User: What surface does this minibinder cover on its target, an acyltransferase from Bacteroidota?
Target: MSIQQNLHLTCAHSIIIGKHTAIAANVTITDIHHPYIDIDIAIEKQDIEVGRVQIGEDSKIYNNVVILPNVIIGKHVTIGANSVVTKNIPDYCVAVGIPACIVKRYCFETQSWRKTDAQGNFID
Starting binder: SGPVLILERIDGGKKLRLVLRPEVKKKDLEASRPEIEAERAANVKIIQDNFEVDLAKATVKEEIDKDGNAVVTVIFPLLRPNQ

Predicted complex (target, then binder):
């Protein structure tokens, strides 16, 4: 596991980083957020929601990525720079963007990396 | 490569528990001591940069798990626990 400069962590419950995972500079990982649903209560006064974050083994998290609460990133996942990860990312995927969407996934049947839609379904 | 890093809030939010798994077997522990200590120090610095911890009261425990692997646990009291 390697972690470059300026890793920002917020931990109200737990954060797990798997072995051999590389985290580039200026990454943010947070396991809390304030809900916004009750329009009669100031946002910072609404009860926080906590959702653990897990990053699997052998993954690469590029510069300036933000990982939000209740996200499980699988093993051997690449998250492109400047992405915001709001949903789980399965094993052996490449995801990019705001919000991060899957663009490639390893296909064990063909033994190759294939292009996908945003949900990780093969399209090539 | 690097160890598993597990960071948890414990004791009603008053403490942080950092667990490191350096991938070192019991038989290799003393030969790997400098690497294990450097890795702990680097991860402790990450904790200091992100949390107001009481380092003077932090505790370090080193154990061997059921598979013969080293596990290093650091527990930090927080100076300003969330109320």
């Amino acid at each position: 596991m390697s972690i470059q400069q300026n890793l920002h962590l917020t931990c109200a419950h737990s954060i797990i980083i798997g072995k051999h995972t590389a985290i580039a500079a200026n990454v943010t990982i947070t396991d809390i957020h304030h809900p916004y649903i009750d329009i009669d209560i100031a946002i910072e006064k609404q009860d926080i929601e906590v959702g653990r974050v897990q990053i699997g083994e052998d993954s690469k998290i590029y510069n300036n990525v933000v990982i939000l609460p209740n996200v499980i990133i699988g093993k051997h996942v690449t998250i492109g720079a400047n992405s915001v990860v709001t949903k789980n990312i399965p094993d052996y995927c490449v995801a990019v963007g705001i919000p991060a969407c899957i663009v490639k996934r390893y296909c064990f049947e063909t033994q190759s990396w294939r292009k996908t839609d945003a949900q990780g379904n093969f399209i090539d | 490569s690097g160890p598993v890093l597990i960071l948890e809030r414990i004791d009603g939010g008053k403490k942080l528990r950092l667990v490191l798994r350096p991938e070192v077997k019991k038989k290799d522990l003393e030969a790997s001591r400098p690497e294990i200590e450097a890795e702990r120090a680097a991860n402790v610095k990450i904790i200091q940069d992100n949390f107001e911890v009481d380092l003077a009261k932090a505790t370090v425990k080193e154990e061997i798990d059921k598979d013969g692997n080293a596990v290093v646990t650091v527990i930090f009291p927080l100076l300003r626990p969330n109320q």

Advisor: It covers strands and loops near the start of the target chain. The binder's first strand pairs with the target through backbone hydrogen bonds to His13, Ile15 and Ile17. Its first helix reaches the target's Ile3 and Leu7 to Leu9, while a loop meets the target's Lys19 and His20. All structures and outcomes here are computed, not measured.

User: Would ordering the binder with Val4Gly, Leu5Met and Arg21Glu give me a better one?

Advisor: Yes, a better binder is predicted, and it becomes the current lead. In the first strand, Gly4 gives up valine's packing against the target's Lys19. Met5 keeps the backbone bond and packing with the target's Ile17 but loses contact with its Met1. On the second strand, Glu21 grazes the target's Lys19, where a negative charge plausibly suits better than arginine, though no replacement can take sole credit.

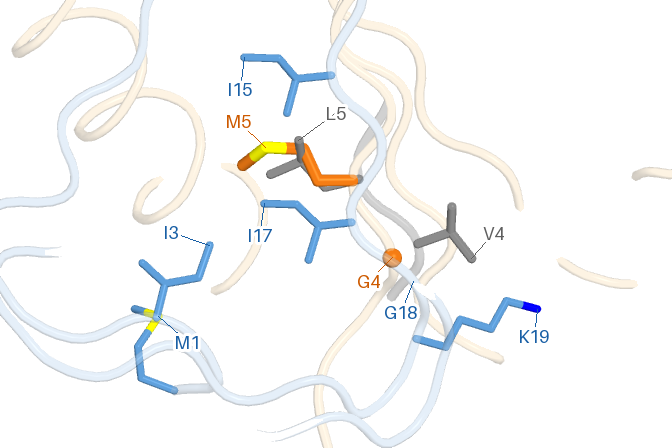
Leu5Met and Val4Gly near the target's Met1, Ile17 and Lys19, with old side chains gray, new ones orange and target residues blue. Here and below, any dashes link polar atoms that lie close in one sampled model; the description keeps to bonds found in a majority of the models.

User: With Glu21Ser and Lys26Glu, does the binder become less sticky?

Advisor: No, it is predicted to be about equally sticky, so the lead stays. Ser21 brushes the target's Lys19 as glutamate does, and helix position 26 has no lasting contact either way. A negative charge at 21 therefore seems dispensable.

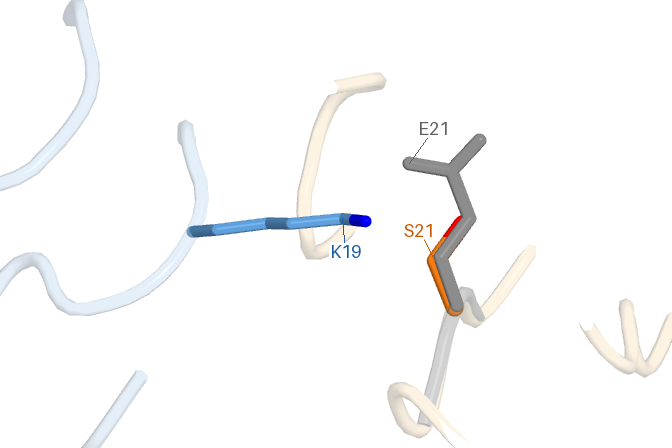
Glu21Ser beside the target's Lys19.

User: Do Gly4Asp and Ile46Tyr favour or disfavour binding?

Advisor: They strongly disfavour it in the prediction. Asp4 rests against the target's Gly18 and Lys19 and hydrogen-bonds to the Lys19 backbone. In the helix, Tyr46 keeps isoleucine's contact with the target's Ile3 and adds a bond to its backbone. These added contacts do not explain the loss.

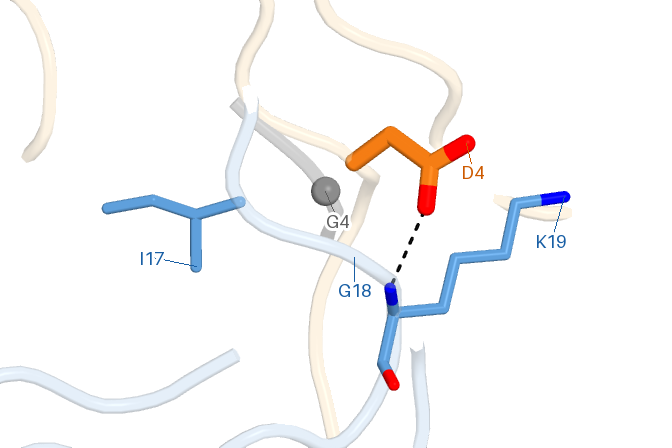
Gly4Asp near the target's Ile17, Gly18 and Lys19.

User: Do Leu7Ser and Asn50His leave binding intact?

Advisor: No, predicted binding is badly impaired, and the binder cannot be placed reliably. In the lead, Leu7 lies against the target's Cys11 and pairs with its Ile15, while Asn50 hydrogen-bonds to the backbone of the target's Leu7 and Leu9. Losing either the nonpolar side chain or the compact amide could be responsible.

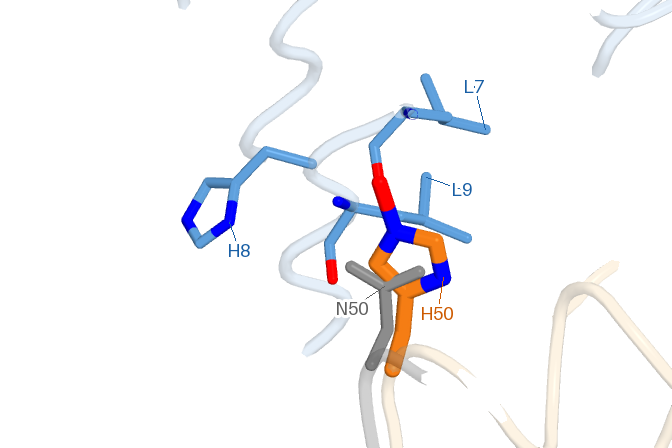
Asn50His with the target's Leu7, His8 and Leu9.

User: Rank Ser1Asn with Ile46Gln against the current lead: which binds more strongly?

Advisor: Neither; they look equivalent in the model, and the lead stays. Asn1 sits closer against the target's His20 than serine does, and the binder's Pro3 gains a backbone bond to the target's Met1. Gln46 still touches the target's Ile3, suggesting that this helix position tolerates some polarity.

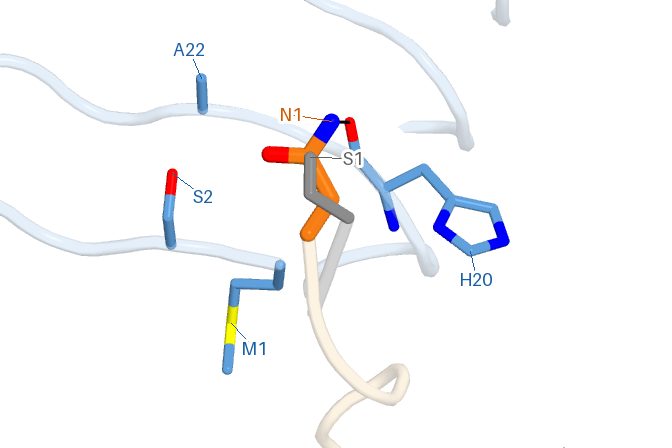
Ser1Asn near the target's Met1, Ser2 and His20.

User: Would you expect Ser1Phe and Gly4Thr to loosen the hold?

Advisor: No, the predicted hold tightens, making this the current lead. The terminal Phe1 lies against the target's His20, which serine only grazes. Thr4 replaces glycine's faint contacts with a hydrogen bond to the target's Lys19 backbone. Threonine combines a hydroxyl with a branched shape that suits strands, which may help, but the replacements are not separated.

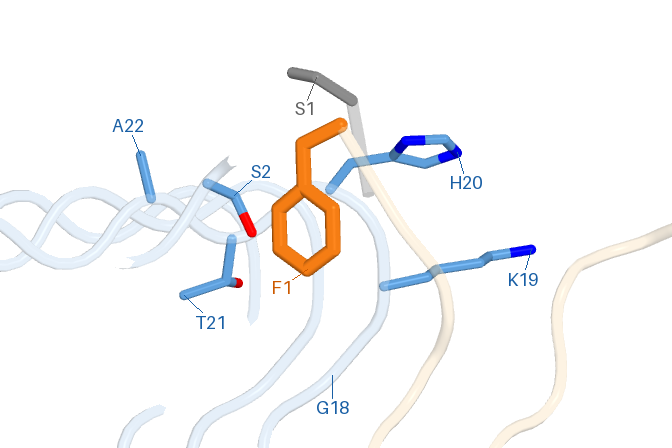
Ser1Phe near the target's Lys19, His20 and Thr21.

User: Would Glu23Gln with Glu39Arg give me a better binder than I have now?

Advisor: No, a worse one is predicted. The loop residue Glu23 forms a salt bridge with the target's Lys19 and a hydrogen bond with its His20; neutral glutamine keeps neither. In the helix, Arg39 loses glutamate's faint touch on the target's Met1, and Ala42 also parts from that residue. The missing salt bridge is the likelier cause.

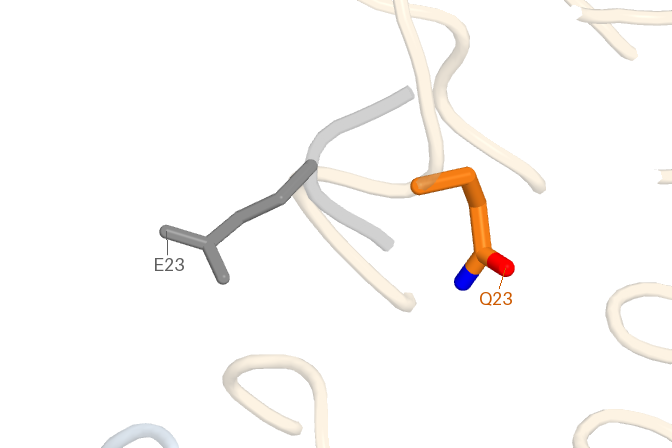
Glu23Gln, with the old binder laid onto the new pose and no target residue close enough to draw.

User: Does the binder become less sticky with Phe1Tyr and Met5Lys?

Advisor: No, its predicted stickiness is about the same, so the lead stays. Tyr1 remains against the target's His20 and adds a backbone bond to its Thr21. Lys5 loses methionine's packing with the target's Ile17 but preserves the backbone pairing, which may matter more.

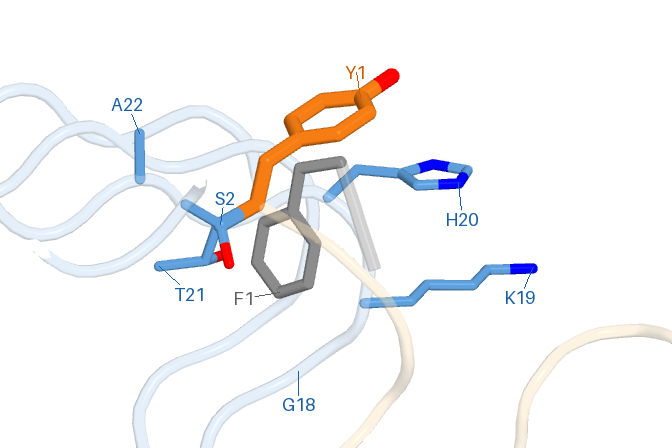
Phe1Tyr near the target's His20 and Thr21.

User: Do Phe1Tyr and Gly2Pro favour or disfavour binding?

Advisor: They are predicted to do neither, and are not kept. Tyr1 again meets the target's His20. Pro2 retains glycine's backbone bond to that histidine and adds packing against it and the target's Ser2. The binder's terminal loop appears to accept a rigid residue without profiting from it.

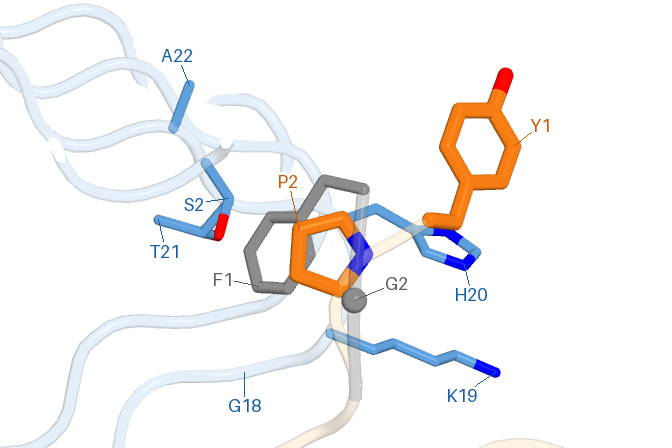
Gly2Pro and Phe1Tyr near the target's Ser2, His20 and Thr21.

User: Does binding survive Ile46Arg and Asn50Tyr intact?

Advisor: No, the predicted damage is large. Arg46 still touches the target's Ile3. Tyr50 keeps a bond to the target's Leu7 backbone but loses asparagine's bond and packing with its Leu9. An amide can bridge backbone groups in a way tyrosine probably cannot, though the new charge at 46 may also cost something.

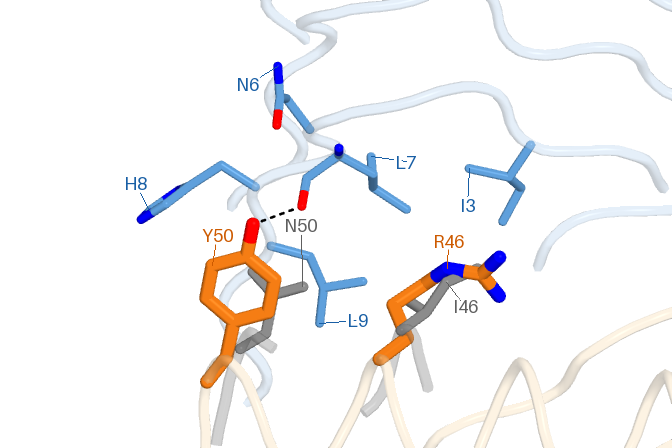
Asn50Tyr and Ile46Arg near the target's Ile3, Leu7, His8 and Leu9.

User: Which binds more strongly, the current lead or a variant with Phe1Ser, Leu7Ile and Ala42Trp?

Advisor: Neither; the predictions are about level, and the lead stays. Ser1 still touches the target's His20. Ile7 preserves leucine's contacts with the target's Cys11 and Ile15, as suits a similar nonpolar side chain. In the helix, Trp42 keeps alanine's contact with the target's Met1 and adds a bond to its Ile3 backbone, without net benefit.

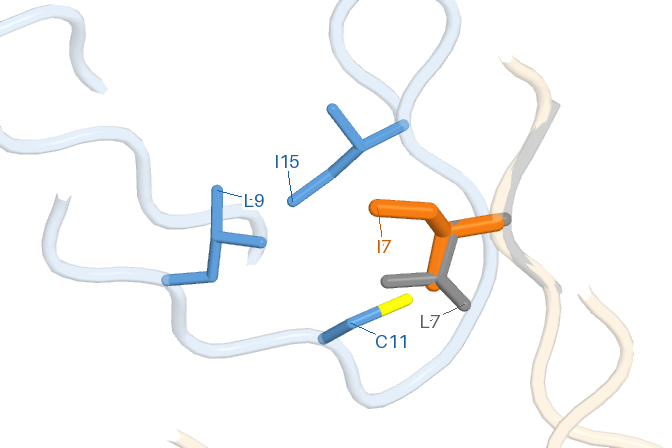
Leu7Ile near the target's Leu9, Cys11 and Ile15.

User: Would Ile6Leu, Leu7Ser and Phe51Tyr loosen the hold?

Advisor: Yes, the predicted hold loosens greatly, and no reliable arrangement emerges. In the lead, Ile6 meets the target's Ile16, Leu7 its Cys11, and the loop residue Phe51 its Leu9 and Cys11. Both variants with Ser7 lose their placement, which suggests this patch needs nonpolar cover, though neither isolates that replacement.

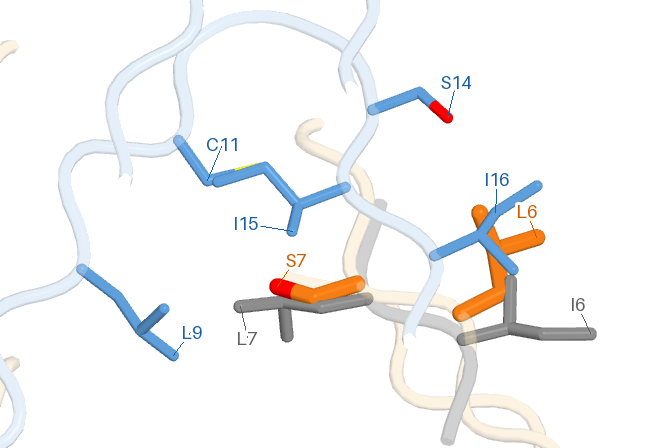
Leu7Ser and Ile6Leu with the target's Cys11, Ile15 and Ile16.

User: Would ordering Met5Trp with Leu7Thr get me a better binder?

Advisor: No, a much worse one is predicted. Trp5 keeps the target's Ile17 and extends to its Ile3, Leu7 and Leu9, while Thr7 retains leucine's contacts. The binder's Ala42 leaves the target's Met1. The bulky ring may crowd the interface, or threonine may be too small and polar beside the target's Cys11.

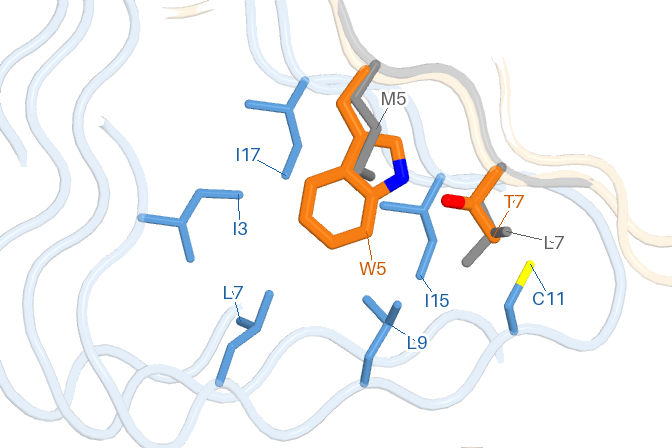
Met5Trp and Leu7Thr near the target's Ile3, Leu9, Cys11 and Ile17.

User: With Pro3Asp and Glu23Lys, is the binder less sticky?

Advisor: Yes, it is predicted to be less sticky. Asp3, like proline, only skims the target. Lys23 loses the salt bridge to the target's Lys19 and the bond to its His20, and the binder's Gly2 loses its backbone bond to that histidine. As with Gln23, removing the negative charge is a plausible cause.

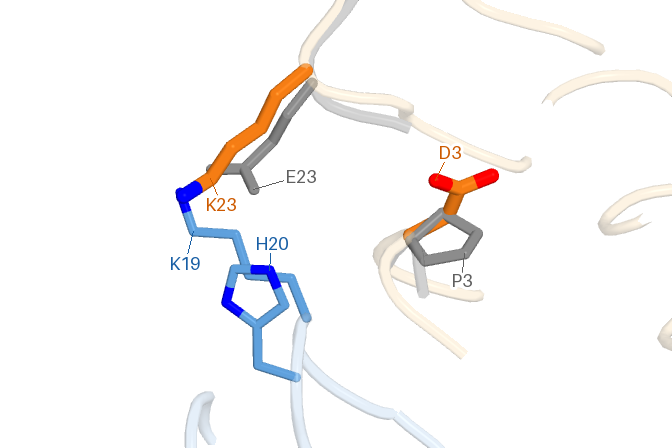
Glu23Lys and Pro3Asp near the target's Lys19 and His20.

User: Do Phe1Asp and Thr4Ile favour or disfavour binding?

Advisor: They disfavour predicted binding. Asp1 still touches the target's His20. Ile4 lies against the target's Gly18 and Lys19, but has no hydroxyl and loses the bond to the Lys19 backbone. Branching alone may be insufficient here, although Asp1 could share the blame.

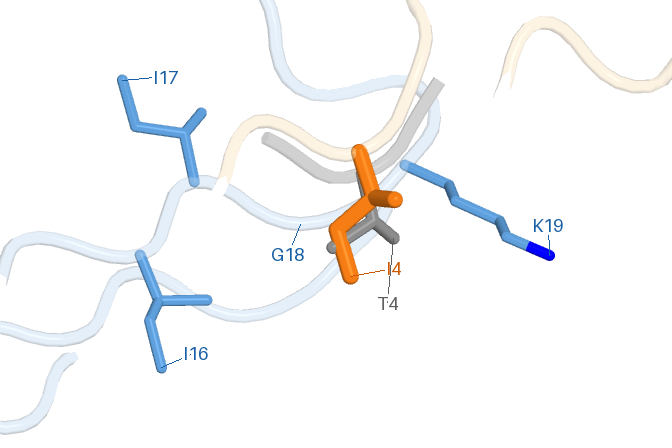
Thr4Ile near the target's Gly18 and Lys19.

User: Do Thr4Gly and Glu39Asp leave binding intact?

Advisor: No, they impair it in the model. Gly4 gives up the bond to the target's Lys19 backbone, and the shorter Asp39 no longer brushes the target's Met1. The binder's Gly2 also loses its bond to the target's His20, so threonine may help steady the neighbouring loop.

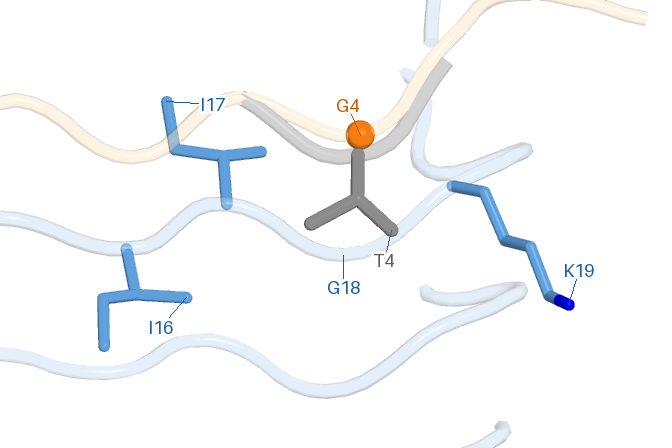
Thr4Gly near the target's Ile17, Gly18 and Lys19.

User: How does Thr4Ser with Met5Pro rank against the current lead?

Advisor: The lead is predicted to bind far more strongly. Ser4 touches the target's Lys19 without threonine's hydrogen bond, and the binder's Gly2 loses its bond to the target's His20. Pro5 retains packing and a backbone bond with the target's Ile17, but proline lacks an amide hydrogen and probably strains the pairing strand.

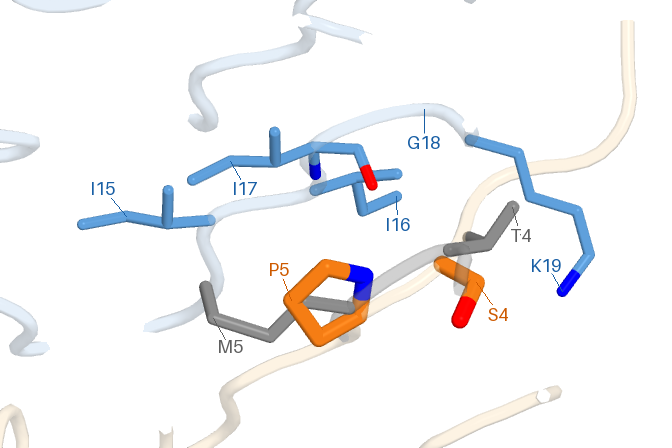
Thr4Ser and Met5Pro near the target's Ile17, Gly18 and Lys19.

User: Would you expect Phe1Ser and Pro81Leu to loosen the hold?

Advisor: No, the modelled hold tightens, and this becomes the current lead. Ser1 stays against the target's His20 and adds a hydrogen bond to it. Position 81, in a loop, has no lasting target contact with either residue. Since Ser1 also appears in a variant that merely ties, the source of the gain is uncertain.

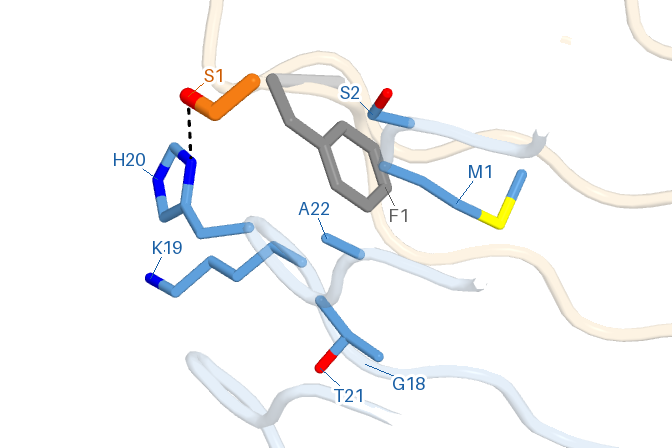
Phe1Ser near the target's Ser2, His20 and Thr21.

User: Would ordering Met5Tyr, Arg9Trp and Asn43Tyr improve on what I have?

Advisor: No, a far worse binder is predicted. Tyr5 keeps the target's Ile17 but loses its Met1. Trp9 preserves arginine's bonds to the target's Cys11 and His13, and the helix residue Tyr43 settles against the target's Met1 and Ile3. The binder's Glu8 loses the target's Ser14. Crowding by the aromatic rings is possible, but the contacts identify no culprit.

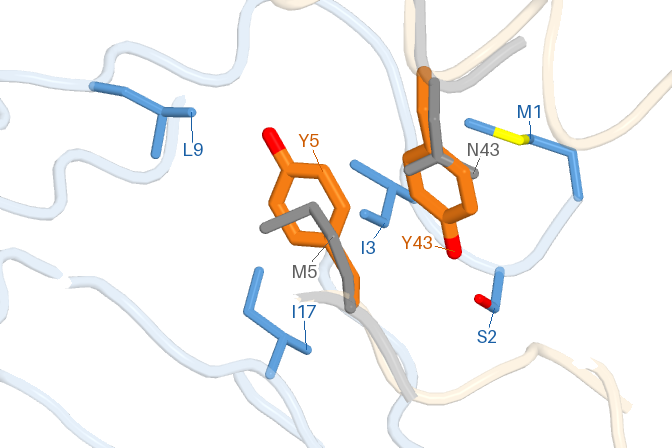
Met5Tyr and Asn43Tyr near the target's Met1, Ile3 and Ile17.

User: Which design is best overall?

Advisor: The current lead, carrying Val4Thr, Leu5Met, Arg21Glu and Pro81Leu relative to the start. It is predicted to bind far better, with a confidently modelled interface.
Final binder: SGPTMILERIDGGKKLRLVLEPEVKKKDLEASRPEIEAERAANVKIIQDNFEVDLAKATVKEEIDKDGNAVVTVIFPLLRLNQ

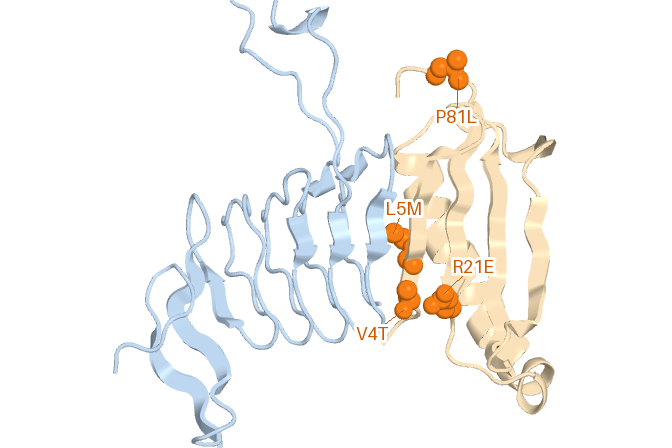
The whole final complex, with the target pale blue, the binder pale orange and side chains that differ from the start as orange spheres.

User: What does this target want from a binder?

Advisor: The predictions favour a strand whose positions 5, 7 and 9 pair with the target's Ile17, Ile15 and His13. They favour threonine at 4 for the target's Lys19 backbone, a flexible side chain such as methionine at 5, and leucine or isoleucine at 7 against its Cys11. Beyond the strand, they favour Glu23 for the target's Lys19 and His20, and Asn50 for its Leu7 and Leu9 backbone, with Ile6 and Phe51 supplying nonpolar cover. Position 1 accepts several uncharged residues.

They argue against proline or aromatics at 5, small polar residues at 7, losing the negative charge at 23, and rings at 50. Because the replacements come in groups, these preferences are inferences, and extra contacts alone do not ensure stronger predicted binding.